Nanobody variants against an Actinocatenispora N-acetyltransferase domain

An arginine projects from one of the target's helices, beside a phenylalanine and a hydrophobic patch bordered by proline-rich loops. This site lies on an N-acetyltransferase domain-containing protein from Actinocatenispora, and the binder is a nanobody. All structures and outcomes here are computed predictions, not measurements.

Target sequence: MISVRPVPPDDAALTTLGVADPPPWALCLLAERDGTAVGCCVLTGAPPGPPGVVELVRIDTLVVLPGVAGAERALLTAAERFAARLGASAVLLAEYRPGIEVAGYRPTDDGYRKPLPQR

Starting nanobody: QVQLVESGGGLVQAGGSLRLSCAASGFTDPPLREGWYRQAPGKEREFVAAIWTEGGSTYYADSVKGRFTISRDNAKNTVYLQMNSLKPEDTAVYYCAVIGVDDDDEPDIDFYWGQGTQVTVSS

Co-folded model of the target and the binder:
């Protein structure tokens, strides 16, 4: 099964997946199948500080190894949950990925956005 | 009931040093990442430094590399920011921030921050 966990920006698995030099403040998520890295994503956005709410969490990078079913969805789900926890109103995916509309992302001027439920 | 309390801010002359502290309480498990952000009047909040609990890796904004050092005292559950060679551009409110993972049946990544401590660097 696919599991997702945060990792430091210099984690060796990120380099192996081809992610170079994520920003030091970014949250990097690693997808694993049976302990093997199969994908990752890099999340950016200013963390909330008083006063304020993070309006948007941006996925700058999303990498999934070919043929690994469910890895992309697991990464998107984890990113969307994190963004909701921060109080963000949406997740922005910078680049098109086939089928992303089924996951609830709609085109905008700056990429593809999925609105999040507000609490 | 997580609480983060910053201290150590104040007024200092350019070229001087300050040491900020962030005492954390209310966490059941160790935080994943602890860090410092700052916000000057009229500017966006910016990242300063972070330390990852596992492995102890540290990360810095380019503007503070070589001048600031982040460290952690596990026994006191306290994170420090040693700020040397201070410049007027370092004047800001400094916020301690923590990324943690909720320890329930469905772990979620959460972000916590403190009230801030003012640092003022005079020329």
């Amino acid at each position: 099964m696919i599991s997702v966990r945060p990792v430091p920006p210099d984690d060796a698995a990120l380099t192996t997946l081809g992610v170079a030099d994520p920003p030091p403040w970014a949250l990097c998520l690693l997808a694993e199948r049976d302990g093997t890295a199969v994908g990752c994503c890099v999340l950016t956005g200013a963390p909330p500080g008083p006063p304020g709410v993070v309006e948007l969490v941006r996925i700058d990078t999303l990498v999934v190894l070919p043929g690994v079913a469910g890895a992309e969805r697991a990464l998107l789900t984890a990113a969307e949950r994190f963004a909701a926890r921060l109080g963000a109103s949406a997740v922005l995916l910078a680049e098109y990925r086939p089928g992303i509309e089924v996951a609830g992302y709609r085109p905008t001027d700056d990429g593809y956005r999925k609105p999040l439920p507000q609490r | 009931q997580v609480q983060l309390v910053e201290s150590g801010g104040g007024l200092v002359q350019a070229g001087g040093s300050l040491r900020l502290s962030c005492a954390a309480s209310g966490f059941t498990d160790p935080p994943l990442r602890e860090g410092w952000y700052r916000q000057a009047p009229g500017k966006e909040r910016e990242f300063v430094a972070a330390i990852w609990t596992e492995g102890g890796s540290t990360y810095y904004a380019d503007s503070v590399k070589g001048r600031f050092t982040i460290s952690r005292d596990n026994a006191k559950n306290t994170v420090y920011l040693q700020m040397n060679s201070l410049k007027p551009e370092d004047t800001a409110v400094y916020y301690c921030a923590v990324i943690g993972v909720d320890d329930d049946d469905e772990p979620d990544i959460d972000f916590y921050w403190g009230q801030g401590t003012q640092v003022t660097v005079s020329s």

Numbering is sequential along each chain, and all changes are in the binder. The starting design is the first lead.

1. Variant p.Ile109Leu changes a CDR3 residue resting on target Pro6 and Phe82. Computed binding is essentially unchanged, and the lead stands. Leucine keeps both partners and adds a backbone hydrogen bond to target Arg85, suggesting that either isomer fits.

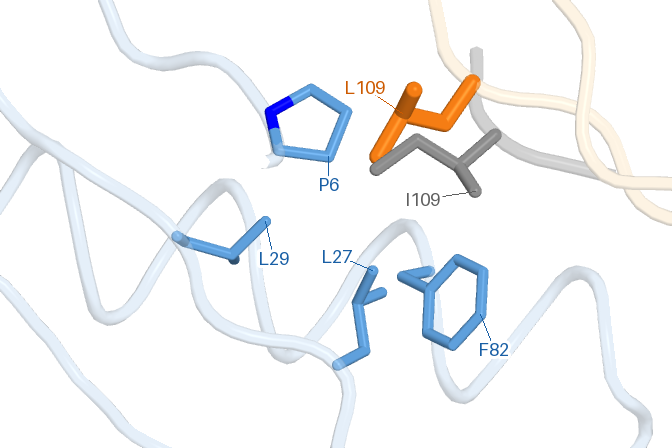
Change p.Ile109Leu near target Pro6, Leu27, Leu29 and Phe82, with the old side chain gray, the new one orange and target residues blue. The close-ups each come from a single predicted structure, whose polar contacts are dashed; only those that persist from model to model count as bonds in the text.

2. In p.Glu106Pro, the original CDR3 glutamate lies against target Arg81 and forms a salt bridge with it. The variant ranks better and becomes the current lead. Proline keeps only the packing; stiffening the loop may be worth more than an exposed ion pair.

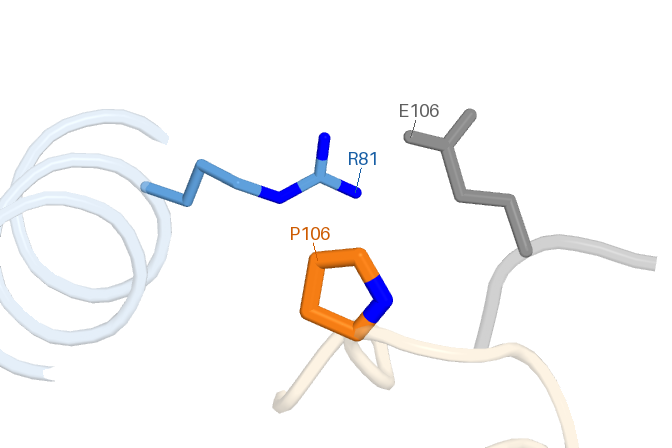
Change p.Glu106Pro beside target Arg81, with the old binder overlaid on the new pose.

3. Variant p.Ile99Leu alters a CDR3 residue that grazes target Leu27. It ranks level with the current lead and is not kept. Leucine only brushes target Leu27 and Phe82, probably too lightly to matter.

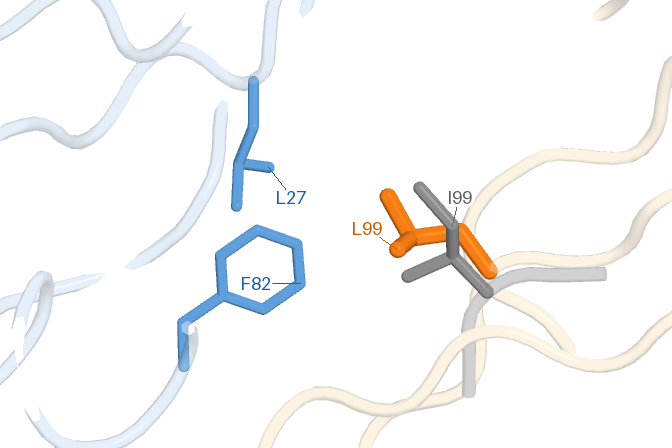
Change p.Ile99Leu with target Leu27 and Phe82.

4. In p.Ser57Ala/p.Ile109Val, the CDR2 serine skims target Asp10, while the isoleucine sits against target Pro6, Leu27 and Phe82. The modelled interface deteriorates sharply, and both changes are dropped. Alanine makes no lasting contact, and valine no longer reaches Leu27. An underfilled hydrophobic patch is plausible, but the lost serine hydroxyl could also be responsible.

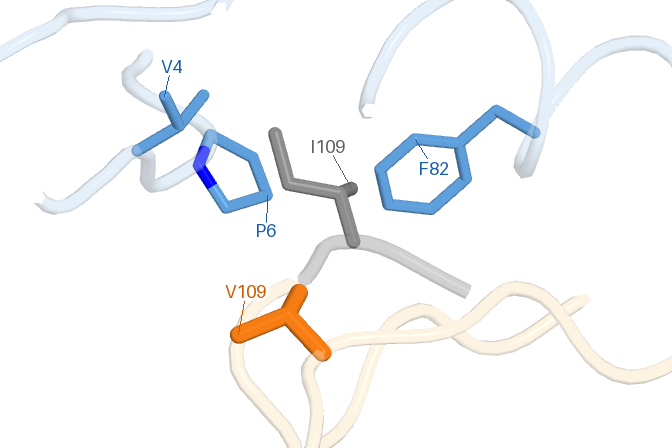
Change p.Ile109Val near target Val4, Pro6 and Phe82, with the old binder overlaid on the new pose.

5. Variant p.Asp108Gln replaces a CDR3 aspartate that forms salt bridges with target Arg81 and Arg85. It underperforms in silico and is discarded. Glutamine touches and hydrogen-bonds to Arg81 but leaves Arg85, and binder Arg33 loses its bond to the target Trp25 backbone. Negative charge here probably helps anchor the loop to the basic helix.

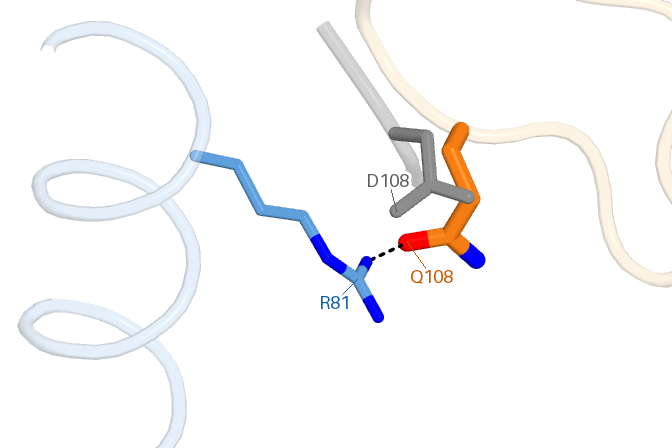
Change p.Asp108Gln beside target Arg81, with the old binder overlaid on the new pose.

6. With p.Asp105Thr, the outgoing CDR3 aspartate has only glancing contact with target Ser3 and Val4. The ranking holds steady, as does the lead. Threonine finds no regular partner, so this acid appears dispensable.

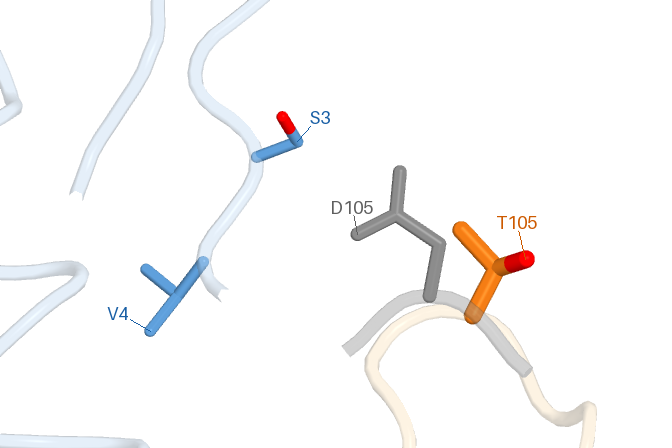
Change p.Asp105Thr with target Ser3 and Val4.

7. Variant p.Arg33Tyr/p.Phe111Tyr replaces the CDR1 arginine that hydrogen-bonds to the target Trp25 backbone and the CDR3 phenylalanine touching target Pro48 and Leu86. Computed binding goes down, and neither change is kept. Tyr33 has no stable contact, while Tyr111 trades Pro48 for target Phe82. The missing hydrogen bond may explain this, although the changes are not separated.

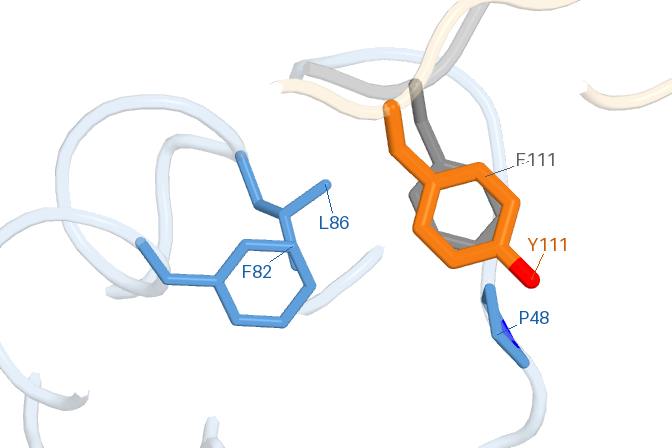
Change p.Phe111Tyr among target Pro48, Phe82 and Leu86.

8. In p.Tyr59Glu, the CDR2 tyrosine lies against target Pro9, Asp10 and Pro24 and hydrogen-bonds to Asp10. The variant is inferior by the score and is set aside. Glutamate still touches the prolines but puts negative charge near Asp10. Repulsion and the loss of the ring probably both contribute.

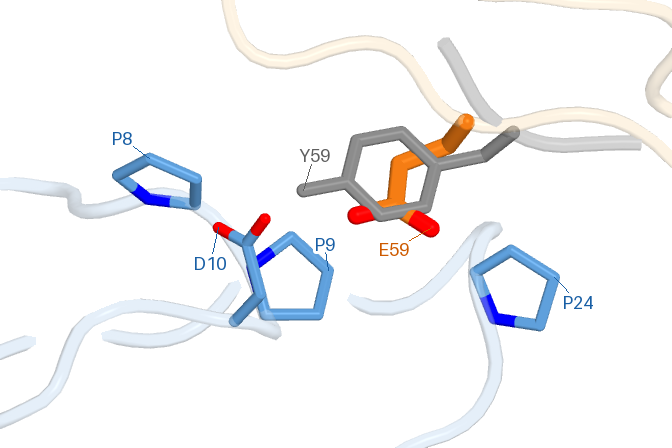
Change p.Tyr59Glu near target Pro8, Pro9, Asp10 and Pro24.

9. Variant p.Thr53Val/p.Gly100Ala changes a CDR2 and a CDR3 residue, neither in steady contact with the target. The modelled interface improves, making this the current lead. The new residues also stay clear of the target, but binder Trp52 gains target Pro6, binder Pro106 gains target Thr77, and binder Tyr59 leaves target Pro24. Either change might act indirectly by settling a loop.

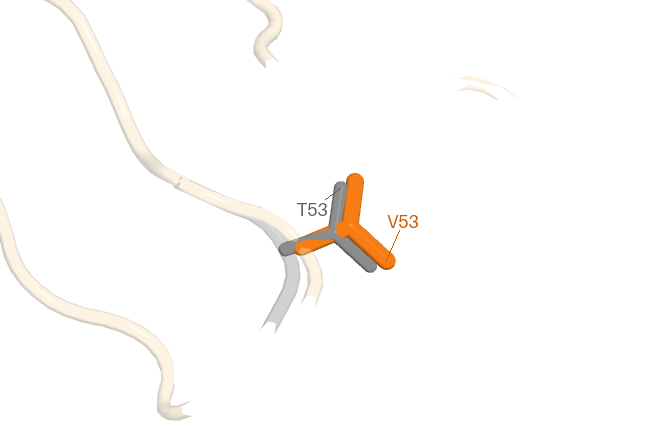
Change p.Thr53Val, with no target residue close enough to draw.

10. In p.Ile99Leu/p.Phe111Met, the isoleucine grazes target Leu27 and the phenylalanine nestles against target Pro48, Phe82 and Leu86. The pair ties with the current lead and is not adopted. Leu99 now meets Phe82, while Met111 only brushes Leu86. One may offset the other, or the ring may contribute little.

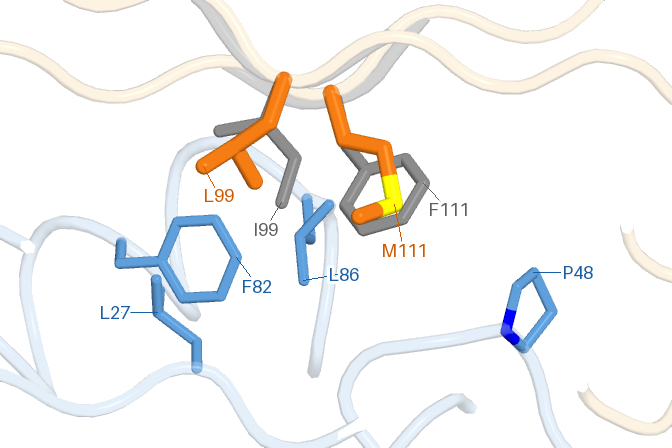
Changes p.Ile99Leu and p.Phe111Met among target Leu27, Pro48, Phe82 and Leu86.

11. Variant p.Pro107Ala replaces a CDR3 proline resting on target Val4. Computed binding scarcely moves, so the lead stays. Alanine keeps that contact and, having the amide hydrogen that proline lacks, can form the new backbone hydrogen bond with Val4. Binder Pro106 shifts from the target helix to target Arg5, perhaps cancelling any gain.

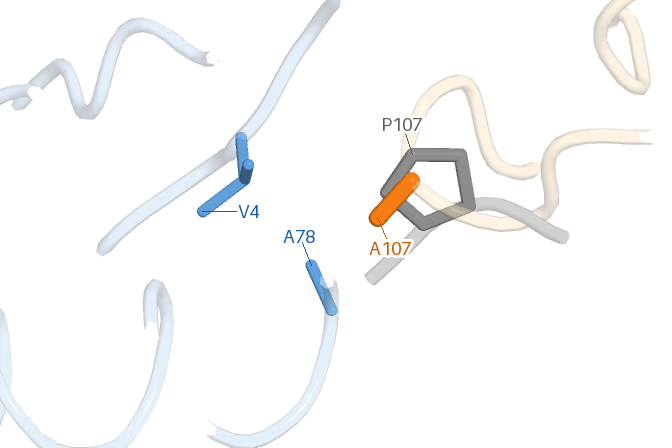
Change p.Pro107Ala with target Val4 and Ala78.

12. In p.Leu32Val/p.Asp108Glu/p.Asp110Ser, the CDR1 leucine touches target Pro6, both aspartates pair with target Arg85, and Asp108 also pairs with target Arg81. The variant ranks about the same and is not retained. Valine hardly reaches Pro6, Glu108 keeps the Arg85 salt bridge, and Ser110 hydrogen-bonds to that arginine. An acid at 108 may be enough.

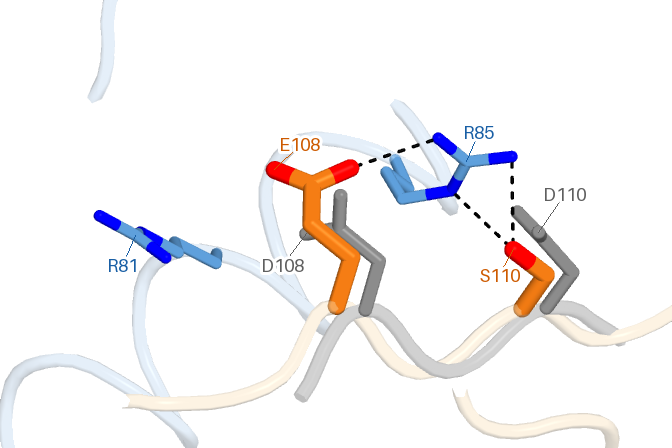
Changes p.Asp108Glu and p.Asp110Ser with target Arg81 and Arg85.

13. Variant p.Pro30Thr/p.Pro107Ala/p.Asp110Tyr replaces a CDR1 proline with no steady partner, the proline on target Val4, and an aspartate paired with target Arg85. It outperforms in silico and becomes the current lead. Thr30 stays off the target, Ala107 bonds to the Val4 backbone, and Tyr110 lies against Arg85, as aromatic rings often do with arginine. Binder Ile109 gains target Leu29 and a backbone hydrogen bond to Arg85. Since p.Pro107Ala alone is neutral, the benefit likely needs at least one of the other changes.

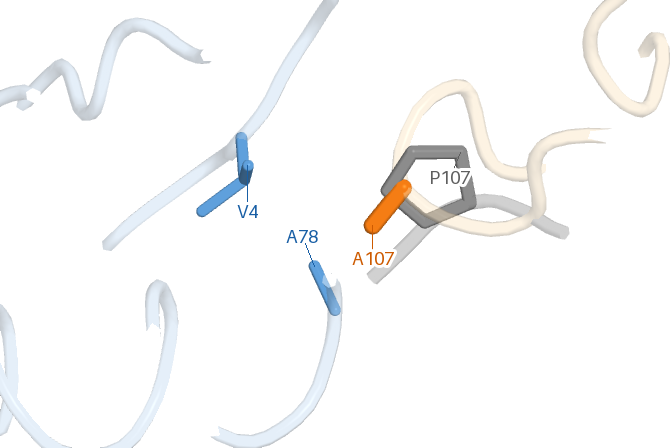
Change p.Pro107Ala near target Val4 and Ala78.

14. In p.Arg33Pro/p.Tyr59Lys, the arginine bonds to the target Trp25 backbone, and the tyrosine touches target Pro9 and hydrogen-bonds to target Asp10. The variant ranks far worse and is dropped. Lysine forms a salt bridge with Asp10, but Pro33 makes no steady contact, and both Lys59 and binder Trp52 lose Pro9. The ion pair apparently cannot offset these losses, though neither change is isolated.

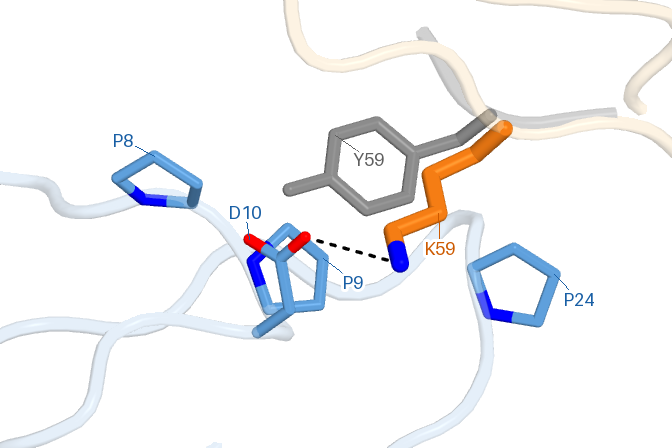
Change p.Tyr59Lys near target Pro8, Pro9, Asp10 and Pro24.

15. With p.Leu32Met/p.Asp105Ser, the original leucine rests on target Pro6 and the aspartate skims target Arg81. The variant is on a par by the score, leaving the lead in place. Methionine grazes Pro6 and serine has no regular partner, suggesting that both positions are peripheral.

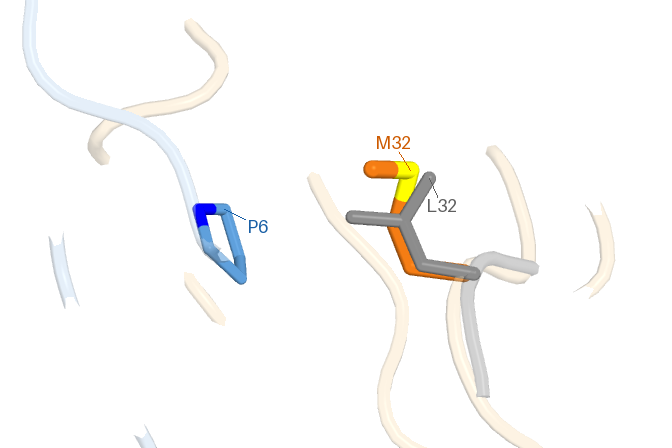
Change p.Leu32Met beside target Pro6.

16. Variant p.Leu32Gln puts a polar residue in place of the leucine on target Pro6. Computed binding stays level, and the change is not kept. Glutamine makes only faint contact, perhaps tolerated because binder Trp52 and Ile109 also cover this proline.

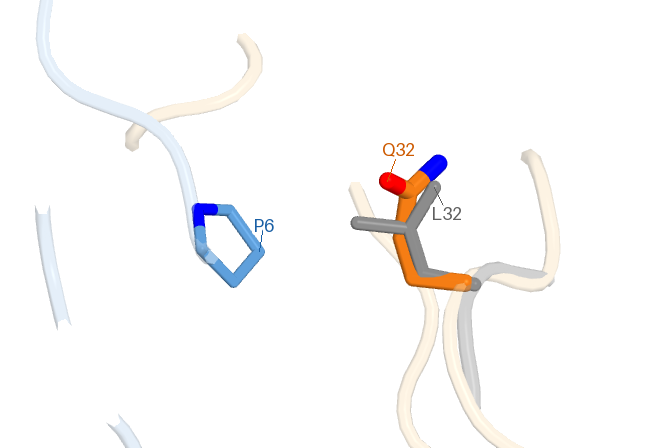
Change p.Leu32Gln beside target Pro6.

17. Variant p.Phe111Ser removes the ring touching target Pro48, Phe82 and Leu86. It ranks alongside the current lead, which stays. Serine keeps only Pro48, while binder Arg33 gains a hydrogen bond to the target Ala26 backbone. The contacts do not clearly explain why so much packing is expendable.

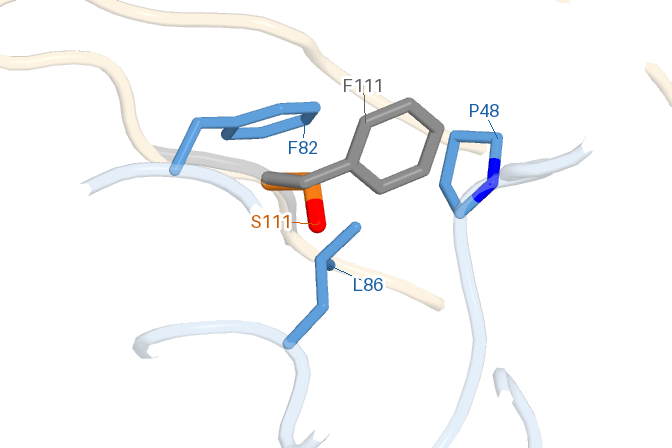
Change p.Phe111Ser among target Pro48, Phe82 and Leu86.

The best design overall is variant 13, carrying p.Pro30Thr/p.Thr53Val/p.Gly100Ala/p.Glu106Pro/p.Pro107Ala/p.Asp110Tyr. It ranks far better than the start, and its interface is predicted with confidence.

Final nanobody: QVQLVESGGGLVQAGGSLRLSCAASGFTDTPLREGWYRQAPGKEREFVAAIWVEGGSTYYADSVKGRFTISRDNAKNTVYLQMNSLKPEDTAVYYCAVIAVDDDDPADIYFYWGQGTQVTVSS

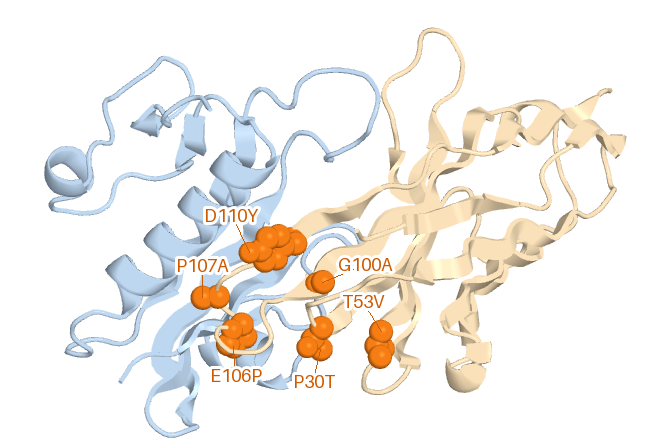
The final complex, with the target pale blue, the binder pale orange and side chains that differ from the start as orange spheres.

The predictions favor isoleucine or leucine at binder 109, over the patch formed by target Pro6, Leu27, Leu29 and Phe82. They favor an acid at binder 108 facing target Arg81 and Arg85, but proline over glutamate at 106. The best combination adds Ala107 against the target Val4 strand and Tyr110 on Arg85, with Thr30, Val53 and Ala100 away from the interface; their individual contributions are unresolved.

Binder Tyr59 at target Pro9 and Asp10 is worth keeping, as is probably Arg33 at the target Trp25 backbone. Binder Trp52 and the framework residues Tyr37, Arg45, Phe47, Tyr95 and Trp113 cover the target's proline-rich loops, but their importance is untested. Binder positions 32, 99, 105 and 111 tolerate some change. The predictions argue against an acid at 59, a neutral amide at 108, and the pairs p.Ser57Ala/p.Ile109Val, p.Arg33Tyr/p.Phe111Tyr and p.Arg33Pro/p.Tyr59Lys.